# A nanobody against bacterial ferritin

The target is a bacterial ferritin, possibly just one domain of the protein. The site combines helical surface with adjoining loops, and offers a mixture of charged side chains, hydrophobic patches and accessible backbone.

Target sequence: MAVAKQKATLDQKAAELFAENINMMVPYYLMASYAYYKQDDPIFSDDFFDAMAKTMLERWDDIEHMHKVYISKNDLQAGTFLGGYPTRVEGALRSLRSGRSKRT

Starting nanobody (VHH): QVQLQESGGGLVQAGGSLRLSCAASGTSGRIIFSGWYRQAPGKERELVASIRINGKTYYADSVKGRFTISRDNAKNTVYLQMNSLKPEDTAVYYCAVIIRTRSGSSPGDGYWGQGTQVTVSS

Here is the predicted structure of the unmutated complex.
């Protein structure tokens, strides 16, 4: 019986979003790092997060976002975030988790 | 408060070995990320090796095959075994960790050690 990682993740939805707008990798990396490292409640599978970090590193010059400055290439190489989070990250993450349903 | 104690640095001849240790104290939290970084004079700090709680590791190309990161979760300690040392490995080495506590309200959960000097003579 395979019960690991059965918690619903946002991998597929995020992949579709990033295909349309690669810049969204920045806020999602920050939210995903926060969820994983601070809350122990990840929004992505580990493999998706690592692939995301590698894509961001490979295509860093293509990515533009006001919060890009918070993420270092060292962070992307390690799949971590050692800096201070922008103040909007926690609220954005909360909205992401609760605001996906049009009925709520 | 969280304190990181780095040890194991020093002077060594090229080809030699050193083992760095970084012990976290002052916390009941769990280390969920550990990394070793280094900074040589006039250069930017670079990631050397890291390990996450799920066991995944990273090594910079310049150290692959020579350096090994490991951890002892019971002791809240992370290690860097450095073999076949070269003069270009000379730098101050810093330990960085992310510690998760039960509260989750702590700002800035990344902690840095003060650094330990590694000098590799030719």
């Amino acid at each position: 019986m395979a019960v690991a990682k059965q918690k619903a993740t946002l991998d597929q939805k995020a992949a579709e979003l990033f295909a349309e707008n690669i810049n969204m990798m920045v806020p999602y990396y920050l939210m995903a790092s926060y969820a994983y490292y601070k809350q122990d409640d990840p929004i992505f599978s580990d493999d998706f997060f690592d692939a995301m970090a590698k894509t961001m590193l490979e295509r860093w010059d293509d990515i533009e976002h006001m919060h890009k400055v918070y993420i270092s290439k060292n962070d992307l190489q390690a799949g971590t975030f050692l800096g201070g989070y922008p103040t909007r990250v926690e609220g954005a993450l909360r909205s992401l988790r609760s605001g996906r349903s049009k009925r709520t | 408060q969280v304190q990181l104690q780095e040890s194991g640095g020093g002077l060594v001849q090229a080809g030699g070995s050193l083992r760095l240790s970084c012990a976290a104290s002052g916390t009941s939290g769990r280390i969920i990320f550990s990394g070793w970084y280094r900074q040589a004079p006039g250069k930017e700090r670079e990631l050397v090796a890291s390990i996450r709680i799920n066991g995944k590791t990273y090594y910079a190309d310049s150290v692959k095959g020579r350096f090994t990161i490991s951890r002892d979760n019971a002791k809240n300690t992370v290690y860097l075994q450095m073999n076949s040392l070269k003069p270009e490995d000379t730098a101050v080495y810093y330990c960085a960790v992310i510690i998760r506590t039960r509260s989750g309200s702590s700002p800035g959960d990344g902690y840095w050690g003060q650094g330990t000097q590694v000098t590799v003579s030719s």

Every structure and outcome here is a computed prediction, not a measurement. Residues are numbered sequentially along each chain, without an antibody numbering scheme. Each round mutates the running best, which at first is the starting nanobody.

## Around target Tyr37, Asp40 and Gln77

Round 1. Should the binder carry R100V+P107N, its predicted affinity falls sharply. In CDR3, Arg100 hydrogen-bonds to the backbone of target Tyr36 and lies against target Asp40, forming a salt bridge, while Pro107 only grazes target Lys38. The mutant cannot be placed reliably on the target. Losing the arginine is a plausible cause, but this pair cannot separate the two mutations.

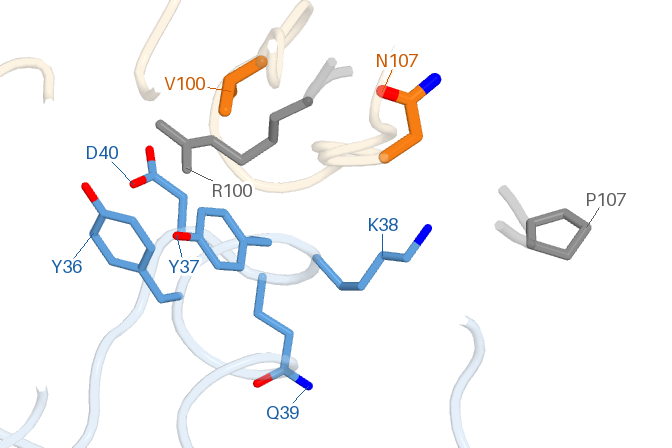
R100V+P107N near target Tyr36 through Asp40, with old side chains in gray, new ones in orange and target residues in blue. Dashes in these pictures mark polar contacts in a single prediction; only those that persist from model to model count as bonds in the text.

Round 2. Introducing I32D+G108A is predicted to raise binding, and both mutations carry forward. Binder Gly108 hardly reaches target Lys38, whereas Ala108 hydrogen-bonds to it through the main chain, packs against target Tyr37 and pairs backbone to backbone with that tyrosine. Binder Pro107 also settles against Lys38. In CDR1, Asp32 gives up most of the isoleucine's contact with target Tyr37, and Phe33 leaves target Leu82. The better-seated CDR3 probably outweighs those losses.

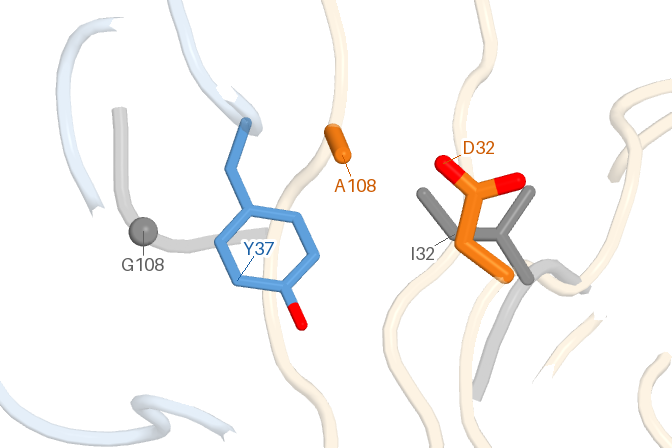
I32D+G108A beside target Tyr37, with the old binder laid onto the new pose.

Round 3. For S50A+R100S, the affinity prediction is a steep decline from the running best. Binder position 50 only brushes target Ala78, as either serine or alanine. Arg100, however, rests on target Asp40 and hydrogen-bonds to the backbone of target Tyr36 and Tyr37, and Ser100 keeps no stable contact. Suspicion again falls on position 100, where serine lacks both reach and charge.

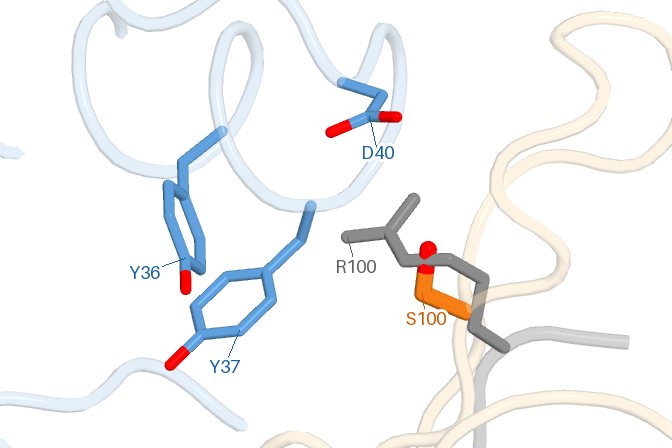
R100S with target Tyr36, Tyr37 and Asp40.

Round 4. The Y58F+D109E variant is expected to bind on par with the running best, and is not kept. Binder Phe58 lies against target Gln77 as the tyrosine does, and Glu109 preserves the aspartate's salt bridge to target Lys38. Apparently neither the hydroxyl at 58 nor the exact length of the acid at 109 matters much.

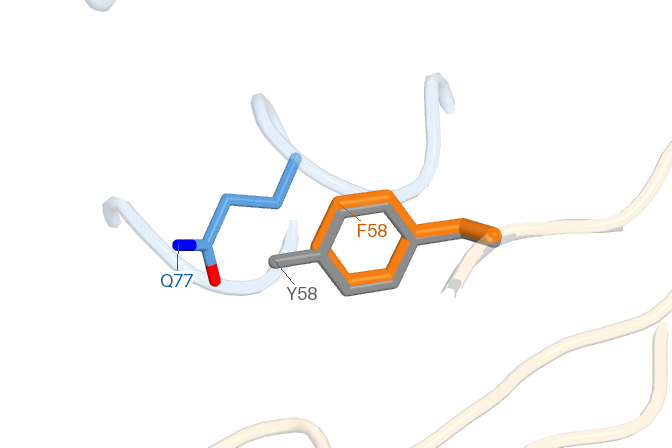
Y58F beside target Gln77.

Round 5. The modelling suggests that D32L enhances recognition of the target, and it joins the running best. Binder Asp32 scarcely meets target Tyr37, while Leu32 packs against it. This single mutation gives a clean comparison: a hydrophobic side chain presumably suits the aromatic surface better than a carboxylate, which is costly to strip of water.

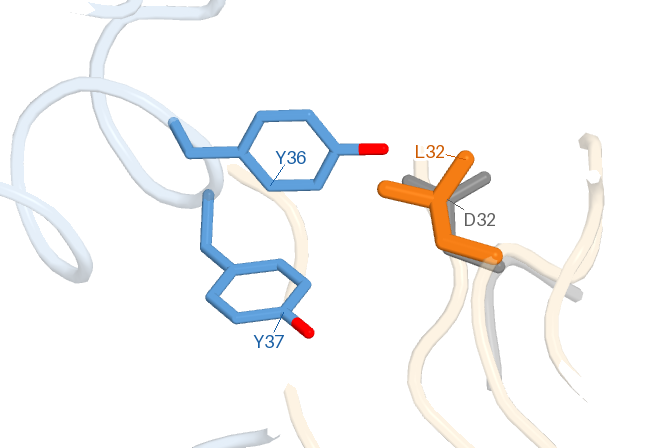
D32L with target Tyr36 and Tyr37.

Round 6. R100N appears to impair predicted binding severely. Binder Asn100 still hydrogen-bonds to the backbone of target Tyr37, but loses the arginine's hold on Tyr36 and Asp40. Binder Ala108 also loses its packing and backbone pairing with target Tyr37. New links from binder Arg30 to target Asp40 and from binder Asn54 to target Asp46 do not compensate, so Arg100 may help position the rest of CDR3.

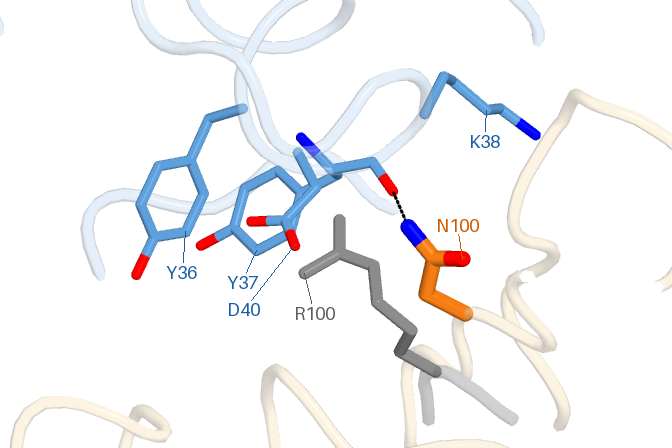
R100N with target Tyr36, Tyr37, Lys38 and Asp40.

Round 7. Should the binder carry R100D, its computed affinity drops far below that of the running best. Binder Asp100 makes no lasting contact, forfeiting the backbone hydrogen bonds and the salt bridge. A short acid cannot donate those bonds, and is probably repelled by target Asp40.

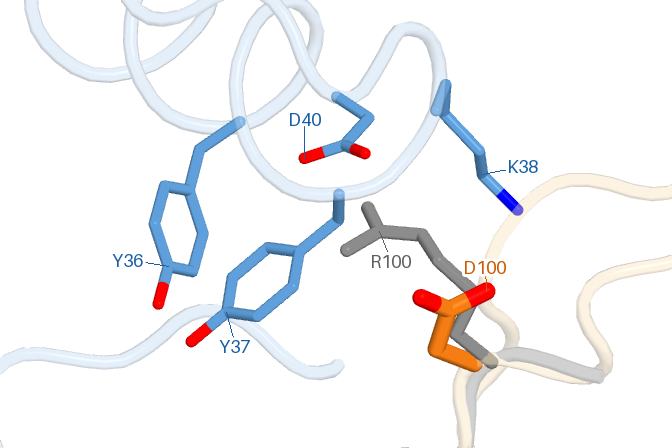
R100D with target Tyr36, Tyr37, Lys38 and Asp40.

## The CDR2 face and the CDR3 contact at target Lys38

Round 8. Introducing S50F+Y58S is predicted to lower binding greatly. Binder Phe50 packs against target Ala78, which the serine only skims, and binder Arg52 gains a hydrogen bond to the Ala78 backbone. Meanwhile, Ser58 loses the tyrosine's contact with target Gln77. Either the ring at 58 is worth more than these gains or bulk at 50 carries a cost of its own.

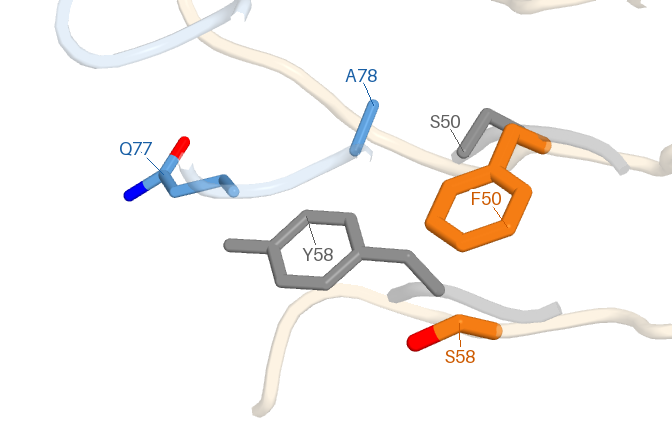
S50F+Y58S with target Gln77 and Ala78.

Round 9. For R52L+A108T, the affinity forecast is a large decline. Binder Leu52 cannot replace the arginine's salt bridge to target Asp50, and only grazes target Tyr37 and Ala78. Thr108 loses the alanine's hydrogen bonds and its packing against target Tyr37, perhaps because a branched side chain fits poorly there. Other contacts shift, including binder Phe33 returning to target Leu82, but either mutation could account for the drop.

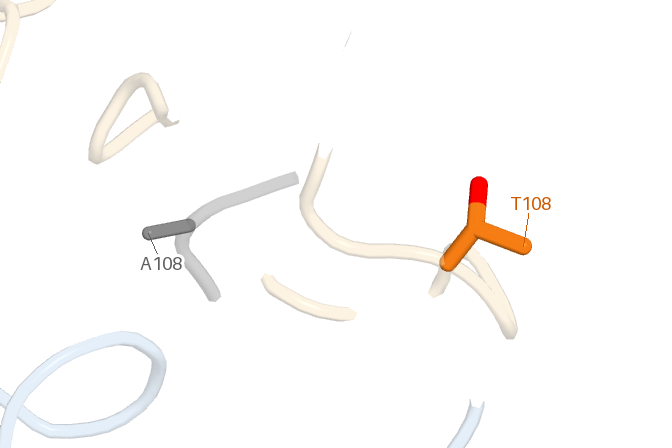
A108T, with the old binder laid onto the new pose.

Round 10. The N54M+D109G variant is expected to bind much more weakly than the running best. Binder Asn54 has only a marginal contact with target Asp46, and Met54 has no steady partner. Gly109 trades the salt bridge to target Lys38 for a backbone hydrogen bond with target Gly83, while binder Arg100, Pro107 and Ala108 each lose some contact. This looks like CDR3 slipping, although the methionine may also contribute.

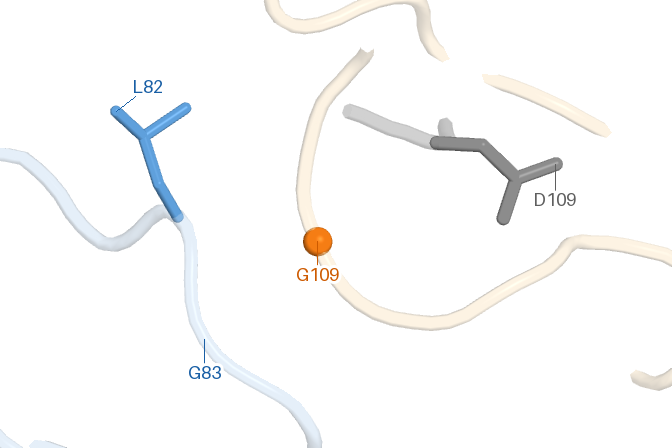
D109G with target Leu82 and Gly83, the old binder laid onto the new pose.

Round 11. The modelling suggests that P107D leaves recognition about the same, so the proline stays. Binder Asp107 replaces packing against target Lys38 with a salt bridge, and neighbouring Ser106 picks up the Lys38 backbone and target Gln39. The lysine seems to accept either kind of partner, and extra contacts need not mean a better design.

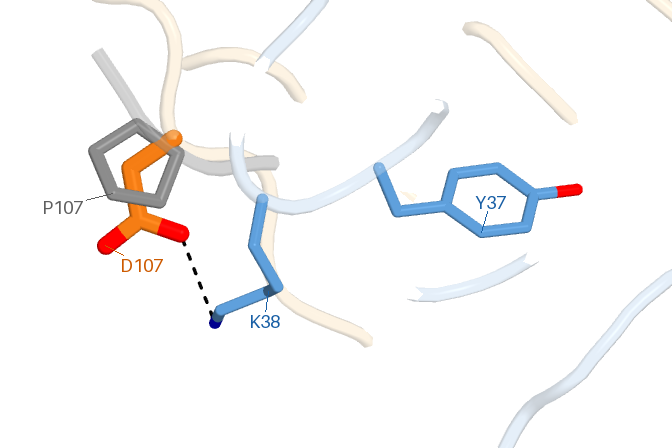
P107D with target Tyr37 and Lys38.

## From target Ala78 to Leu82, and the acids beside CDR2

Round 12. F33T+I53L appears to weaken predicted binding drastically. Binder Phe33 lies across target Ala78 and Thr80, whereas Ile53 is only just in contact with target Tyr36. The mutant has no dependable pose, so its contacts cannot be read. Removing the aromatic ring is the likelier cause, though it is not tested alone.

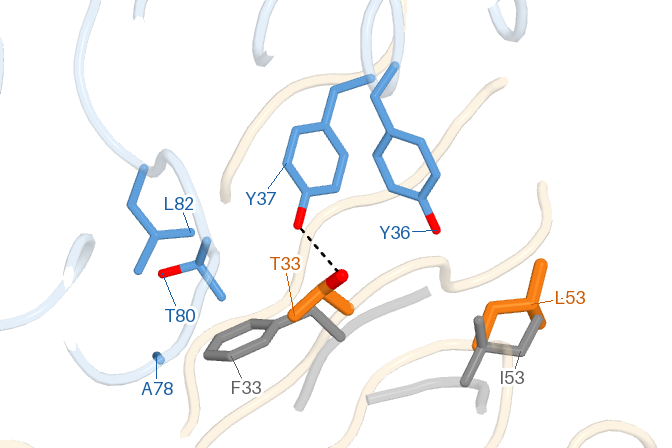
F33T+I53L with target Tyr36, Tyr37, Ala78, Thr80 and Leu82.

Round 13. Should the binder carry R52K+G110P, its predicted affinity rises, and this becomes the running best. Binder Lys52 keeps the salt bridge to target Asp50 and also packs against target Gly79, hydrogen-bonding to its backbone. Pro110 rests on target Leu82, which the glycine hardly reaches, and may stiffen CDR3. Binder Phe33 regains Leu82 and Asn54 bonds to target Asp46, although Ala108 loses its bond to target Lys38. Both mutations plausibly contribute.

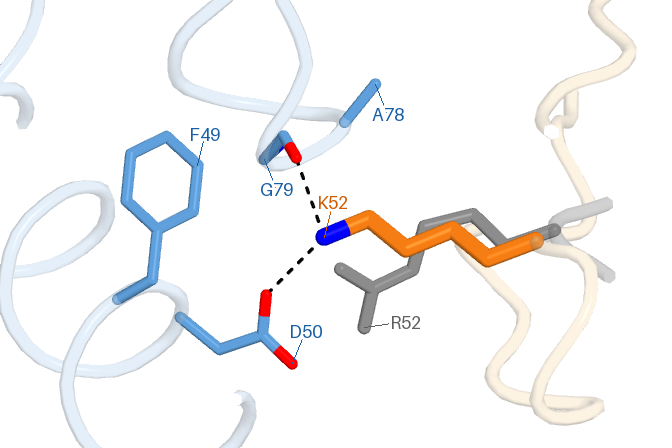
R52K with target Phe49, Asp50, Ala78 and Gly79.

Round 14. Introducing N54Q is expected to leave binding essentially unchanged, and the asparagine is retained. The longer Gln54 loses the hydrogen bond to target Asp46, merely brushing it and target Tyr36, while binder Lys56 gains packing against target Asp50. That hydrogen bond seems either minor or easily offset.

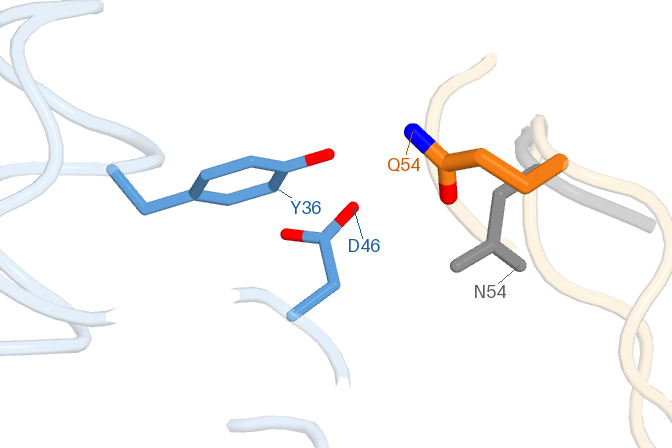
N54Q with target Tyr36 and Asp46.

## CDR1 and CDR3 across target Tyr37, Leu82 and Asp40

Round 15. For L32T+I98L, computed affinity shows a steep decline from the running best. The local contacts do not explain it: binder position 32 still packs against target Tyr37, and position 98 against target Tyr37 and Leu82. Farther along CDR3, however, Ala108 comes away from that tyrosine and Asp109 loses its salt bridge to target Lys38. Altered side-chain shape at either position may displace the loop.

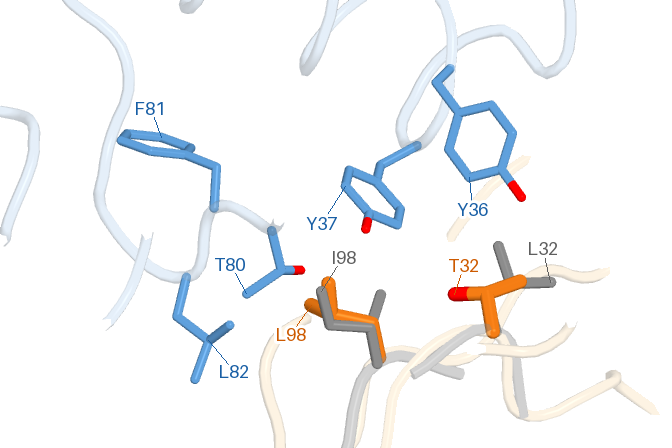
L32T+I98L with target Tyr36, Tyr37, Thr80, Phe81 and Leu82.

Round 16. The F33V+S106H variant is predicted to bind far more weakly than the running best. Binder Phe33 spans target Ala78, Thr80 and Leu82, while Ser106 only skims target Tyr37 and Lys38. No trustworthy pose emerges for the mutant. As with threonine, valine may be too small to stand in for the ring, though a bulky His106 could also interfere.

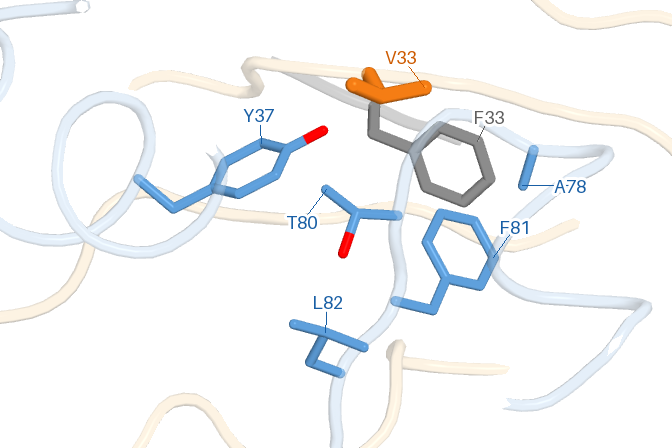
F33V with target Tyr37, Ala78, Thr80, Phe81 and Leu82.

Round 17. The modelling suggests that R100K+G104N does not appreciably affect recognition, and the pair is not adopted. Binder Lys100 keeps the salt bridge to target Asp40 without the arginine's packing or backbone hydrogen bonds. Position 104 stays at the fringe of Asp40 as either glycine or asparagine. Set beside the other substitutions at 100, this points to a long, positively charged side chain as the main requirement.

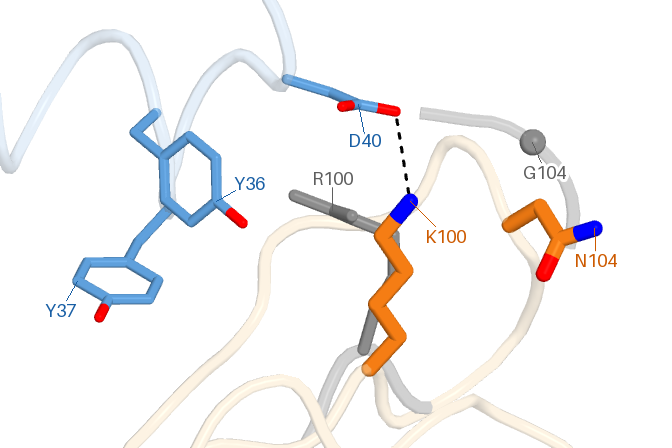
R100K+G104N with target Tyr36, Tyr37 and Asp40.

## The interface as a whole

The best design overall comes from round 13 and carries I32L+R52K+G108A+G110P relative to the start. It is predicted to bind far better than the starting nanobody, and its interface is modelled with confidence.

Final sequence: QVQLQESGGGLVQAGGSLRLSCAASGTSGRILFSGWYRQAPGKERELVASIKINGKTYYADSVKGRFTISRDNAKNTVYLQMNSLKPEDTAVYYCAVIIRTRSGSSPADPYWGQGTQVTVSS

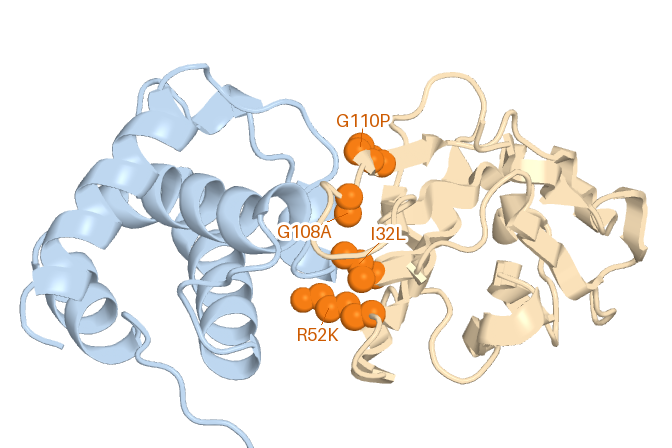
The final complex, with the target in pale blue, the binder in pale orange and side chains that differ from the start as orange spheres.

The predictions favor a binder that matches this target's charges. The clearest case is a long cation at position 100 facing target Asp40. Lysine or arginine at 52 suits target Asp50, and aspartate or glutamate at 109 suits target Lys38.

They also favor close hydrophobic packing: leucine at 32 and alanine at 108 against target Tyr37, phenylalanine at 33 across target Ala78, Thr80 and Leu82, proline at 110 on Leu82, and an aromatic ring at 58 against target Gln77. Binder Ile98 bridges target Tyr37 and Leu82. The binder's own framework residues Tyr37, Arg45, Leu47 and Trp112 cover the surface around target Asn74 and Leu82, but are never varied. Binder positions 54 and 107 tolerate at least glutamine and aspartate, respectively.

The predictions argue most directly against short neutral or acidic residues at 100, and prefer leucine to aspartate at 32. With less certainty, because the mutations come in pairs, they disfavor shrinking the rings at 33 or 58, removing the charge at 52 or 109, and making changes that pull Ala108 away from the backbone of target Tyr37.